# Side-chain replacements in a nanobody designed against RaiA

The target was the ribosome-associated translation inhibitor RaiA from the Parcubacteria group.

Target sequence: MQINIKATNLDLTPAIREYIETKIGSLKRFLKRFEDKSEVEVFVEIARTTKHHRKGNVFNAEATFSIGKKIFRAEHSDWDIRVAIDRVRDKLQEEINEYKEMKIEKYRKR

Starting nanobody, numbered sequentially along the chain: QVQLQESGGGLVQAGDSLRLSCAASGRTSGIKIMGWFRQAPGKEREFVAASFFRGFYADSVKGRFTISRNNAKNTVYLQMNSLKPEDTAVYYCVAVENFGVVDLGAEEDEDYWGQGTQVTVSS

Predicted structure:
Amino acid sequence: MQINIKATNLDLTPAIREYIETKIGSLKRFLKRFEDKSEVEVFVEIARTTKHHRKGNVFNAEATFSIGKKIFRAEHSDWDIRVAIDRVRDKLQEEINEYKEMKIEKYRKR
Amino acid sequence: QVQLQESGGGLVQAGDSLRLSCAASGRTSGIKIMGWFRQAPGKEREFVAASFFRGFYADSVKGRFTISRNNAKNTVYLQMNSLKPEDTAVYYCVAVENFGVVDLGAEEDEDYWGQGTQVTVSS
Repeated sequence: MQINIKATNLDLTPAIREYIETKIGSLKRFLKRFEDKSEVEVFVEIARTTKHHRKGNVFNAEATFSIGKKIFRAEHSDWDIRVAIDRVRDKLQEEINEYKEMKIEKYRKR
Repeated sequence: QVQLQESGGGLVQAGDSLRLSCAASGRTSGIKIMGWFRQAPGKEREFVAASFFRGFYADSVKGRFTISRNNAKNTVYLQMNSLKPEDTAVYYCVAVENFGVVDLGAEEDEDYWGQGTQVTVSS
């Protein structure tokens, strides 16, 4: 698994980079069987919104990857960037699990 | 509601290049993916290319076609090089709004379709 990180309107500190790599990297176990020929590349964007300086969800996290022509995407906004990253990771894990369950169901019906 | 308008189709000879354009109008802020399907006479619609965090291509066009996107203009482009008679088809612009999972190869997963532009490649 390769993780590419883009930051918009915020500083990508070493601490935030490590957090992303740890949390998103934890998905590697669930994607290992899809990396036979090439690593899965995950694109992560974190952003501070500039149009809304009100209290609330000022940060957005988004992560996207593909397996063949299937694209998996999750995003979440929060006042805490680490919470946004956590939620994105959890959503992606749910999407991966659902995809695996659909493949198992098709196999069993054959 | 989103409208997609293709342009740039035409008649060319094998080995020639064409550039297709597709402009999106209406409520475009929710569009995440723009791309192209095509339908040759007597065949089903097939995926050609899509632009998202990178370009995605059908195996039959890899290395010959390049997709690009201008987000400020809500416009996607398909540069088609080294055209073959087998590329003759109606080319449809497609778009996908917000999603968790999408299959780019499945026409039913596309939210919006253009009217199509004819590309004809003579030998």

All structures and binding effects described here were predicted by computation, and none was measured.

## R54G + F56L

In the nanobody's CDR2, Arg54 hydrogen-bonded to target Ser66, and Phe56 lay against target Ser66 and Ile71. The predicted effect of replacing both was strongly negative, so the starting design remained the parent. No reliable binding mode emerged, perhaps because a polar contact and an aromatic surface were removed together.

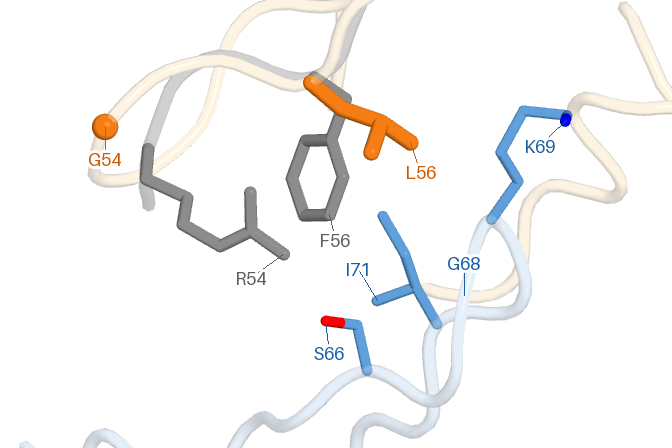
R54G and F56L overlaid on the parent's pose near Ser66, Gly68, Lys69 and Ile71, with old side chains gray, new ones orange and target residues blue. The close-ups each come from a single predicted structure, whose polar contacts are dashed; only those that persist from model to model count as bonds in the text.

## F53M + V102W

Phe53 in CDR2 touched target Phe43, Thr64 and Phe65, while Val102 in CDR3 rested on target Ile71 and shared a backbone hydrogen bond with it. This mutant was a far poorer predicted binder and could not be placed with confidence. Tryptophan may have crowded the paired backbones, although methionine could also have contributed.

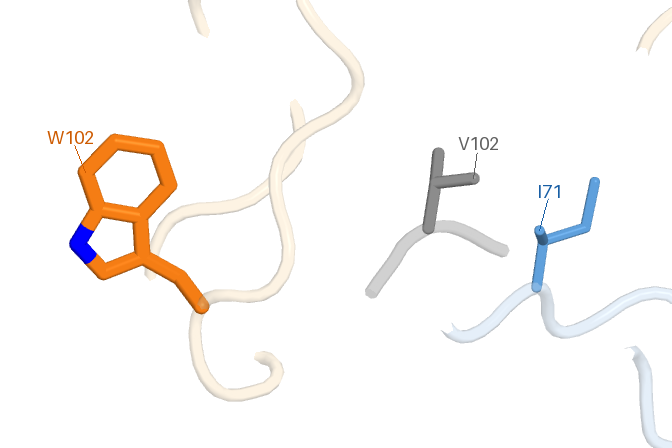
V102W overlaid on the parent's pose beside target Ile71.

## F99N

The ring of Phe99 in CDR3 lay across target Ile71 and Arg73. Asparagine was predicted to be severely damaging, leaving no dependable pose. A short polar amide probably could not cover isoleucine and the arginine's hydrocarbon stem as the ring had.

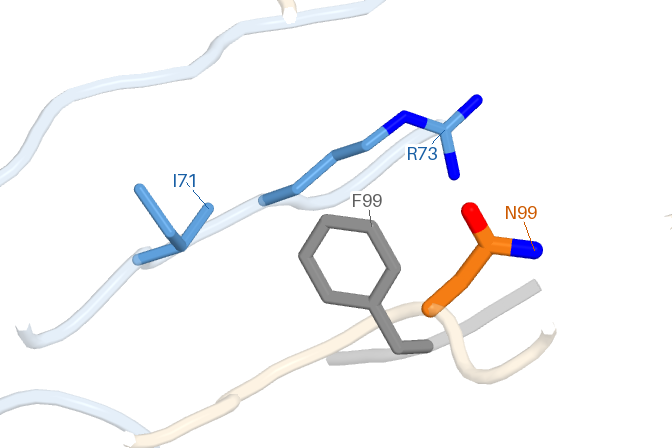
F99N with target Ile71 and Arg73.

## G55N

Gly55 in CDR2 had no persistent contact with the target. Its replacement was predicted to be advantageous, and the mutant became the parent. Asn55 made no lasting contact either, so the contacts did not explain the gain.

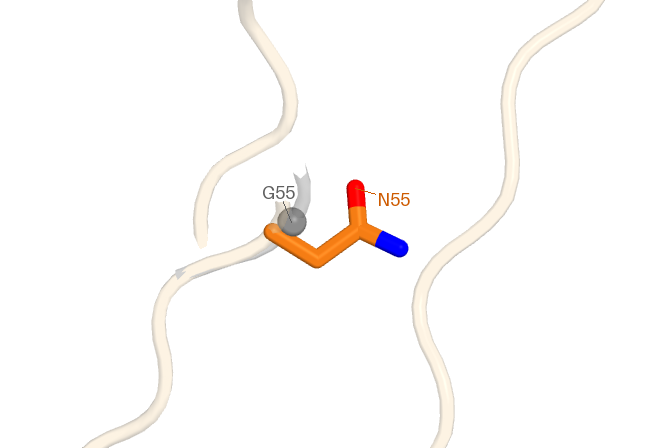
G55N, with no target residue near enough to be drawn.

## F52Y + F99M

In the parent, Phe52 of CDR2 and Phe99 both leaned on target Ile71 and Arg73. The predicted effect was strongly negative. Tyr52 hydrogen-bonded to target Arg73 and touched Thr64 and Ile71, but Met99 left Ile71 for Arg73 and Glu75. Binder Val102 also stopped packing against Ile71, so poorer burial of this hydrophobic residue was a plausible cause.

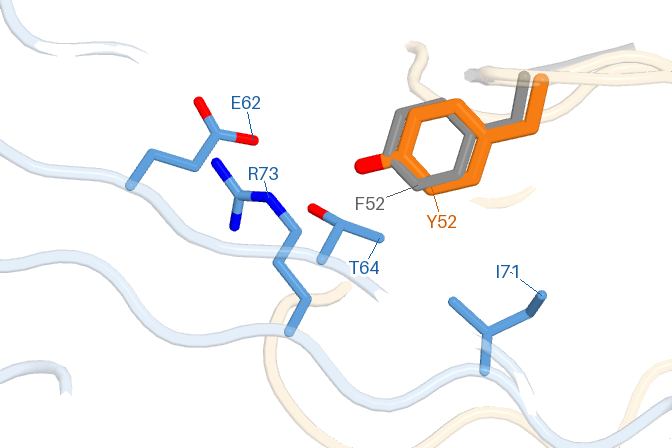
F52Y among target Glu62, Thr64, Ile71 and Arg73.

## F99W + D103E

Phe99 covered target Ile71 and Arg73, and Asp103 in CDR3 formed a salt bridge with target Lys70. Enlarging both gave a much poorer predicted binder with no credible pose. Aromatic character and charge were conserved, suggesting that size or geometry mattered at one or both sites.

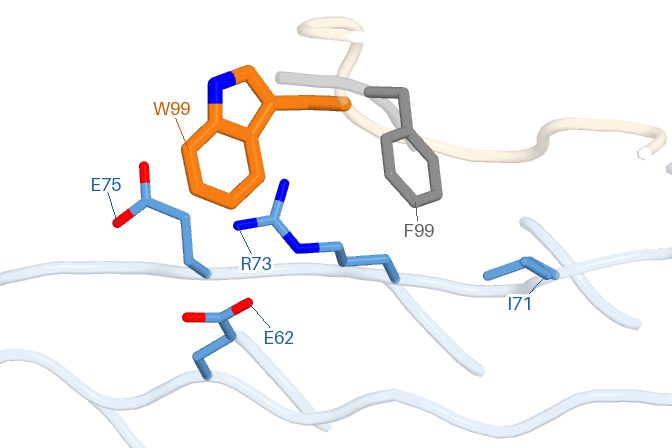
F99W with target Glu62, Ile71, Arg73 and Glu75.

## F52Y + E110Y

Phe52 contacted target Ile71 and Arg73, whereas Glu110 in CDR3 had no stable partner on RaiA. The pair was predicted to be advantageous and was carried forward. Tyr52 hydrogen-bonded to target Glu62 and Arg73 while touching Thr64 and Ile71, and binder Tyr57 gained a backbone hydrogen bond to target Lys69. The added hydroxyl seemed suited to this partly charged surface, although Tyr110, still without steady contacts, might have helped indirectly.

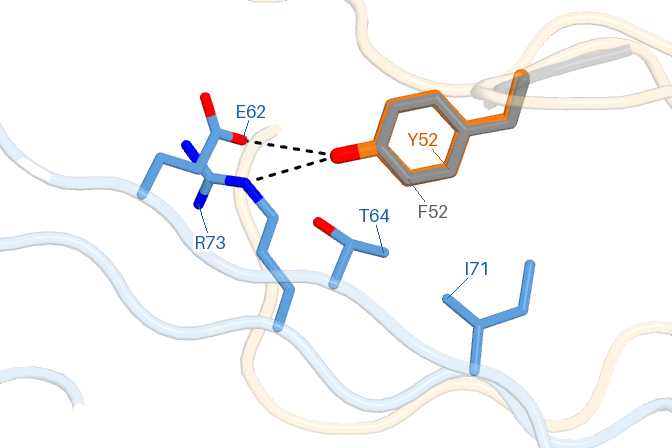
F52Y beside target Glu62, Thr64, Ile71 and Arg73.

## F53L + G100R

Phe53 rested on target Phe43, Thr64 and Phe65, and Gly100 in CDR3 offered only a backbone hydrogen bond to target Arg73. The mutant was a better predicted binder and became the parent. Arg100 kept that bond, lay against target Glu95 and formed salt bridges with the helical Glu95 and Glu98. Leu53 retained the contacts with Phe43 and Thr64, while Tyr52 shifted its packing from Ile71 to Arg73. Charge complementarity was the likeliest benefit, though neither replacement was tested alone.

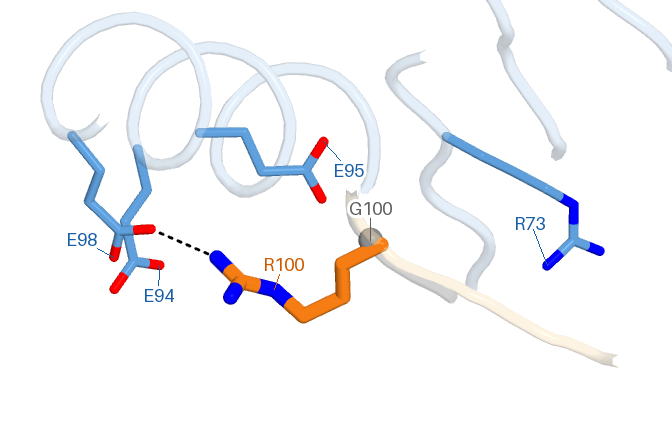
G100R with target Arg73, Glu94, Glu95 and Glu98.

## F99E + R100K

Phe99 packed against target Ile71 and Arg73, and Arg100 bridged target Glu95 and Glu98. Replacing both was predicted to be highly damaging, and no trustworthy pose remained. Lysine preserved the positive charge, so suspicion fell mainly on the carboxylate introduced at a hydrophobic contact.

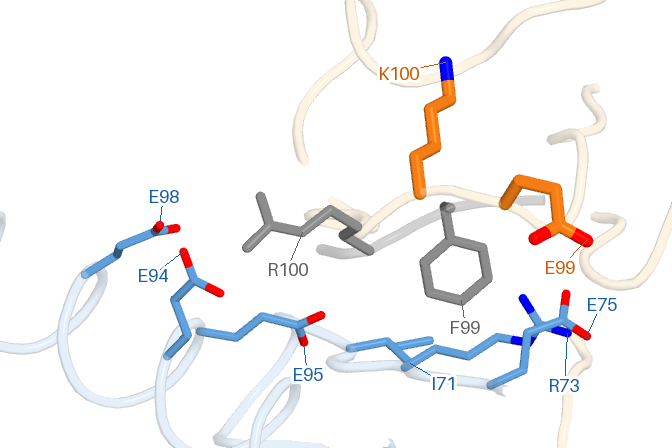
F99E and R100K overlaid on the parent's pose near target Ile71, Arg73, Glu75, Glu95 and Glu98.

## L53V + L104P

Leu53 touched target Phe43 and Thr64. Leu104 in CDR3 lay on target Lys69 and Ile71 and made a backbone hydrogen bond with Lys69. The predicted effect was negative. Val53 kept both contacts, but Pro104 touched only Ile71, and framework Phe47 also lost Lys69. Proline lacks an amide hydrogen, which probably accounted for the missing bond and loosened this end of the interface.

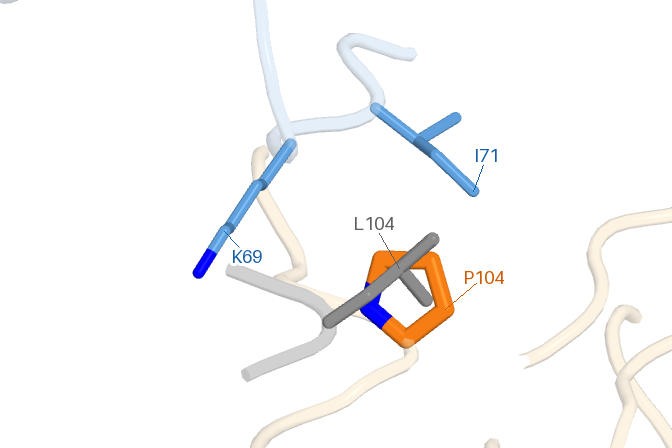
L104P with target Lys69 and Ile71.

## Y52F + R100P

Tyr52 hydrogen-bonded to target Glu62 and Arg73, and Arg100 paired with target Glu95 and Glu98. A far poorer predicted binder resulted. Phe52 touched target Thr64 and Ile71, and Pro100 retained the backbone bond to Arg73, but neither could supply the former side-chain hydrogen bonds or salt bridges. Their combined loss was the likely cause.

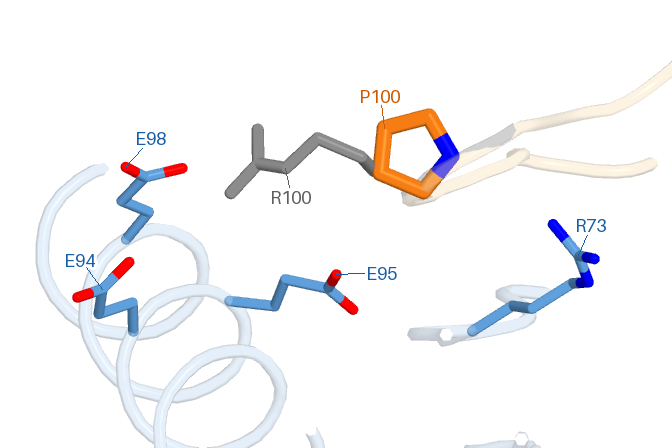
R100P with target Arg73, Glu94, Glu95 and Glu98.

## F99M + L104E

Phe99 and Leu104 both touched target Ile71, along with Arg73 and Lys69, respectively. The replacements were predicted to be severely damaging, and the complex could not be modelled confidently. Withdrawing two hydrophobic partners from the same isoleucine may have been responsible.

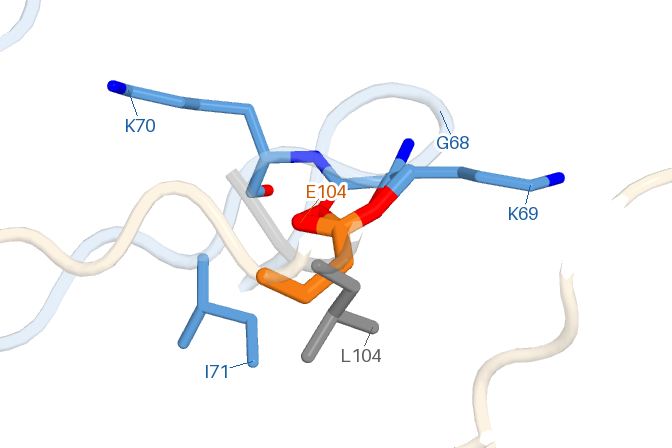
L104E with target Gly68, Lys69, Lys70 and Ile71.

## Y52N + L104E

Tyr52 linked target Glu62 and Arg73, while Leu104 covered target Lys69 and Ile71. This mutant was a poorer predicted binder. Asn52 hydrogen-bonded only to target Thr64, apparently too short to reach the former partners. Glu104 kept its backbone bond and packing with Lys69 but lost Ile71, and the nearby lysines provided no compensating salt bridge.

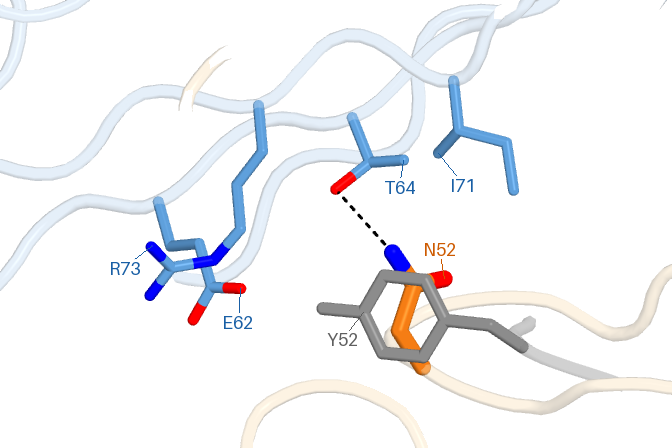
Y52N with target Glu62, Thr64, Ile71 and Arg73.

## K32I + Y57D

Lys32 in CDR1 sat near the like-charged target Arg73, and Tyr57 in CDR2 made a backbone hydrogen bond to target Lys69. The predicted effect was negative. Ile32 packed against Arg73, but Asp57 only grazed Lys69, and binder Tyr52 lost its hold on Arg73. These losses may have outweighed any relief of charge repulsion.

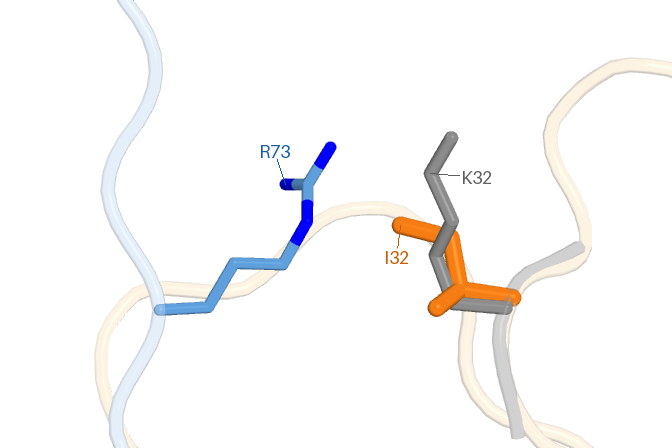
K32I beside target Arg73.

## F99V

Phe99 spanned target Ile71 and Arg73. Valine was predicted to be damaging, though less so than asparagine had been in the starting design. Val99 touched only Arg73, while binder Tyr52 lost its bond to target Glu62 and binder Asp103 its salt bridge to target Lys70. Hydrophobicity without sufficient reach appeared inadequate here.

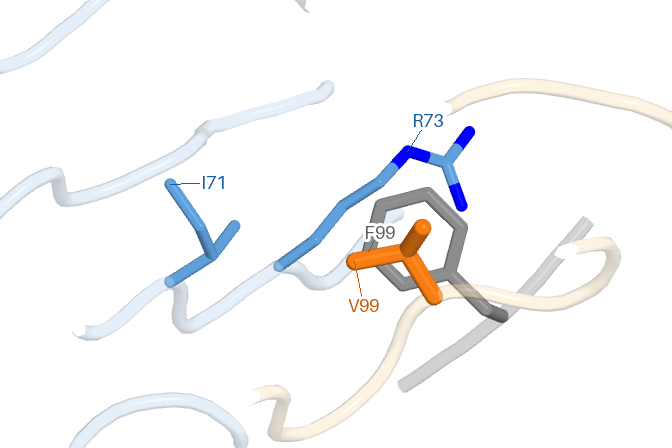
F99V with target Ile71 and Arg73.

## Y57F + F99R

Tyr57 had a backbone hydrogen bond to target Lys69, and Phe99 rested on target Ile71 and Arg73. The mutant was a much poorer predicted binder. Phe57 and Arg99 scarcely met Lys69 and Arg73, respectively, and binder Arg100 lost its salt bridge to target Glu95. Exchanging a ring for a positive charge beside Arg73 probably disturbed CDR3.

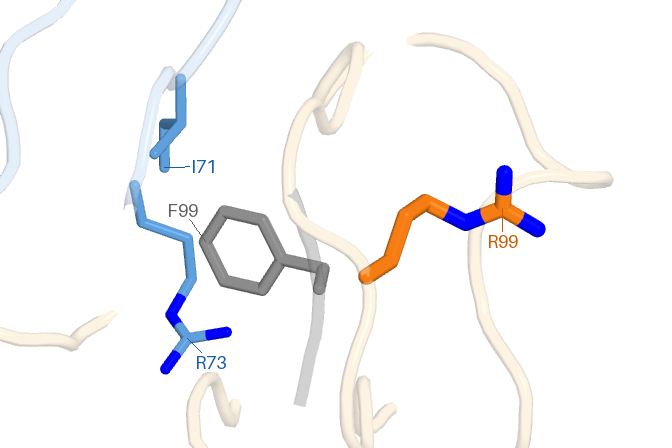
F99R with target Ile71 and Arg73.

## Y52K

Tyr52 hydrogen-bonded to target Glu62 and Arg73 and packed against Thr64 and Arg73. Lysine had a negative predicted effect. It formed a salt bridge with Glu62 and still touched Thr64, but brought a like charge close to Arg73. A neutral hydroxyl, able to donate and accept hydrogen bonds, evidently suited these oppositely charged neighbours better.

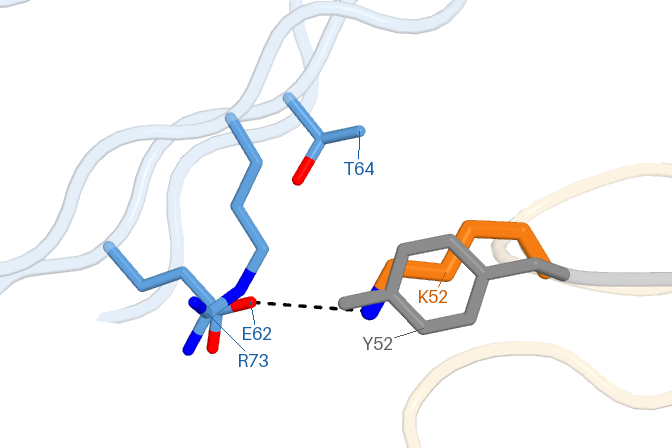
Y52K with target Glu62, Thr64 and Arg73.

## Y52K + R100Y

Tyr52 engaged target Glu62, Thr64 and Arg73, and Arg100 reached target Glu95 and Glu98. The combination was predicted to be damaging. Lys52 only brushed target Thr64 and Ile71, and Tyr100 kept just the backbone bond to Arg73. The lost salt bridges may have mattered, but Y52K alone had also been unfavorable.

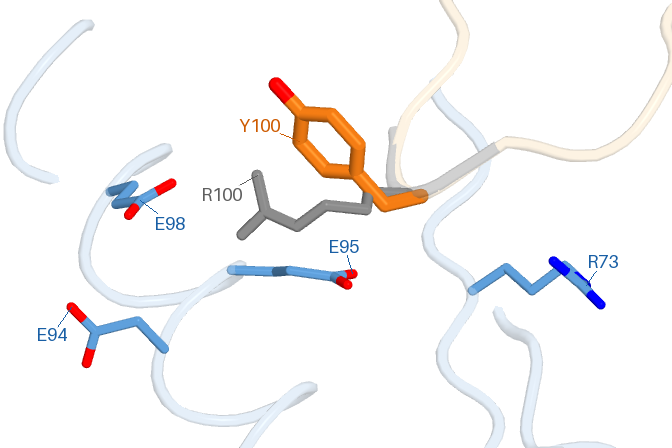
R100Y with target Arg73, Glu94, Glu95 and Glu98.

## K32G + F99R

Lys32 lay near the positive charge of target Arg73, and Phe99 covered target Ile71 and Arg73. The predicted effect was strongly negative. Gly32 made no lasting contact, Arg99 hardly reached Arg73, and binder Arg100 lost its salt bridge to target Glu98. The resemblance to Y57F + F99R implicated the replacement they shared.

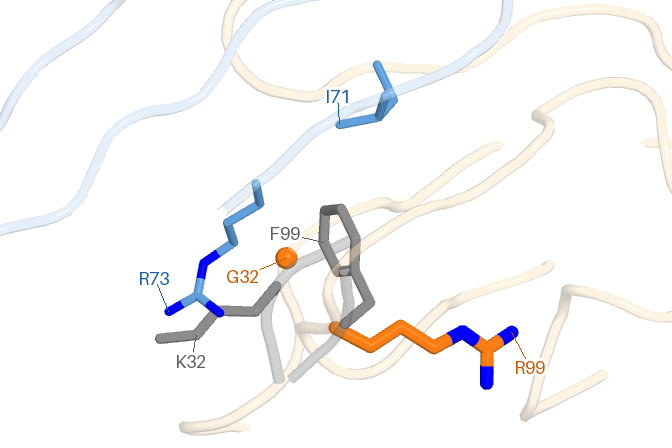
K32G and F99R with target Ile71 and Arg73.

## What the predictions favor on RaiA

The best design carried F52Y + F53L + G55N + G100R + E110Y. It was a far better predicted binder than the starting nanobody, and its interface was modelled with confidence.

Final sequence: QVQLQESGGGLVQAGDSLRLSCAASGRTSGIKIMGWFRQAPGKEREFVAASYLRNFYADSVKGRFTISRNNAKNTVYLQMNSLKPEDTAVYYCVAVENFRVVDLGAEEDYDYWGQGTQVTVSS

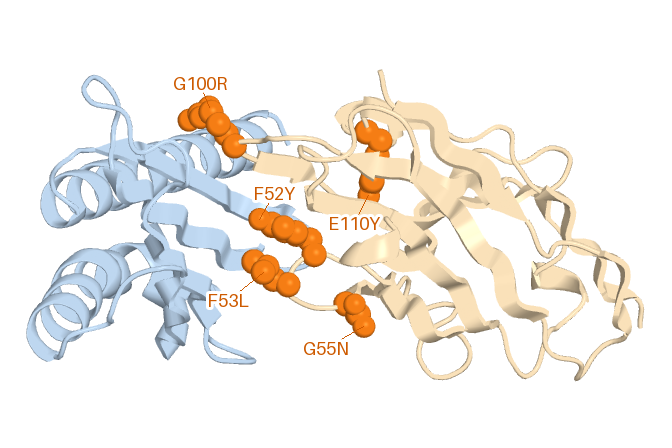
The final complex, with the target pale blue, the binder pale orange and side chains differing from the start shown as orange spheres.

The predictions favored a CDR3 whose backbone at positions 100, 102 and 104 paired with target Arg73, Ile71 and Lys69, with hydrophobic side chains around Ile71. Phenylalanine at binder position 99 was the clearest requirement, since every mutant that replaced it fared worse. Val102, Leu104 and Phe56 belonged to the best arrangement, as did Leu53 against target Phe43 and Thr64, although these positions were changed only in pairs.

Around this core, the favored polar partners on the binder were tyrosine at 52 between target Glu62 and Arg73, arginine at 100 for target Glu95 and Glu98, and aspartate at 103 for target Lys70. Asn55 helped without a direct contact. The predictions argued against shrinking or charging position 99, adding positive charge at 52 beside target Arg73, and placing proline or glutamate at 104.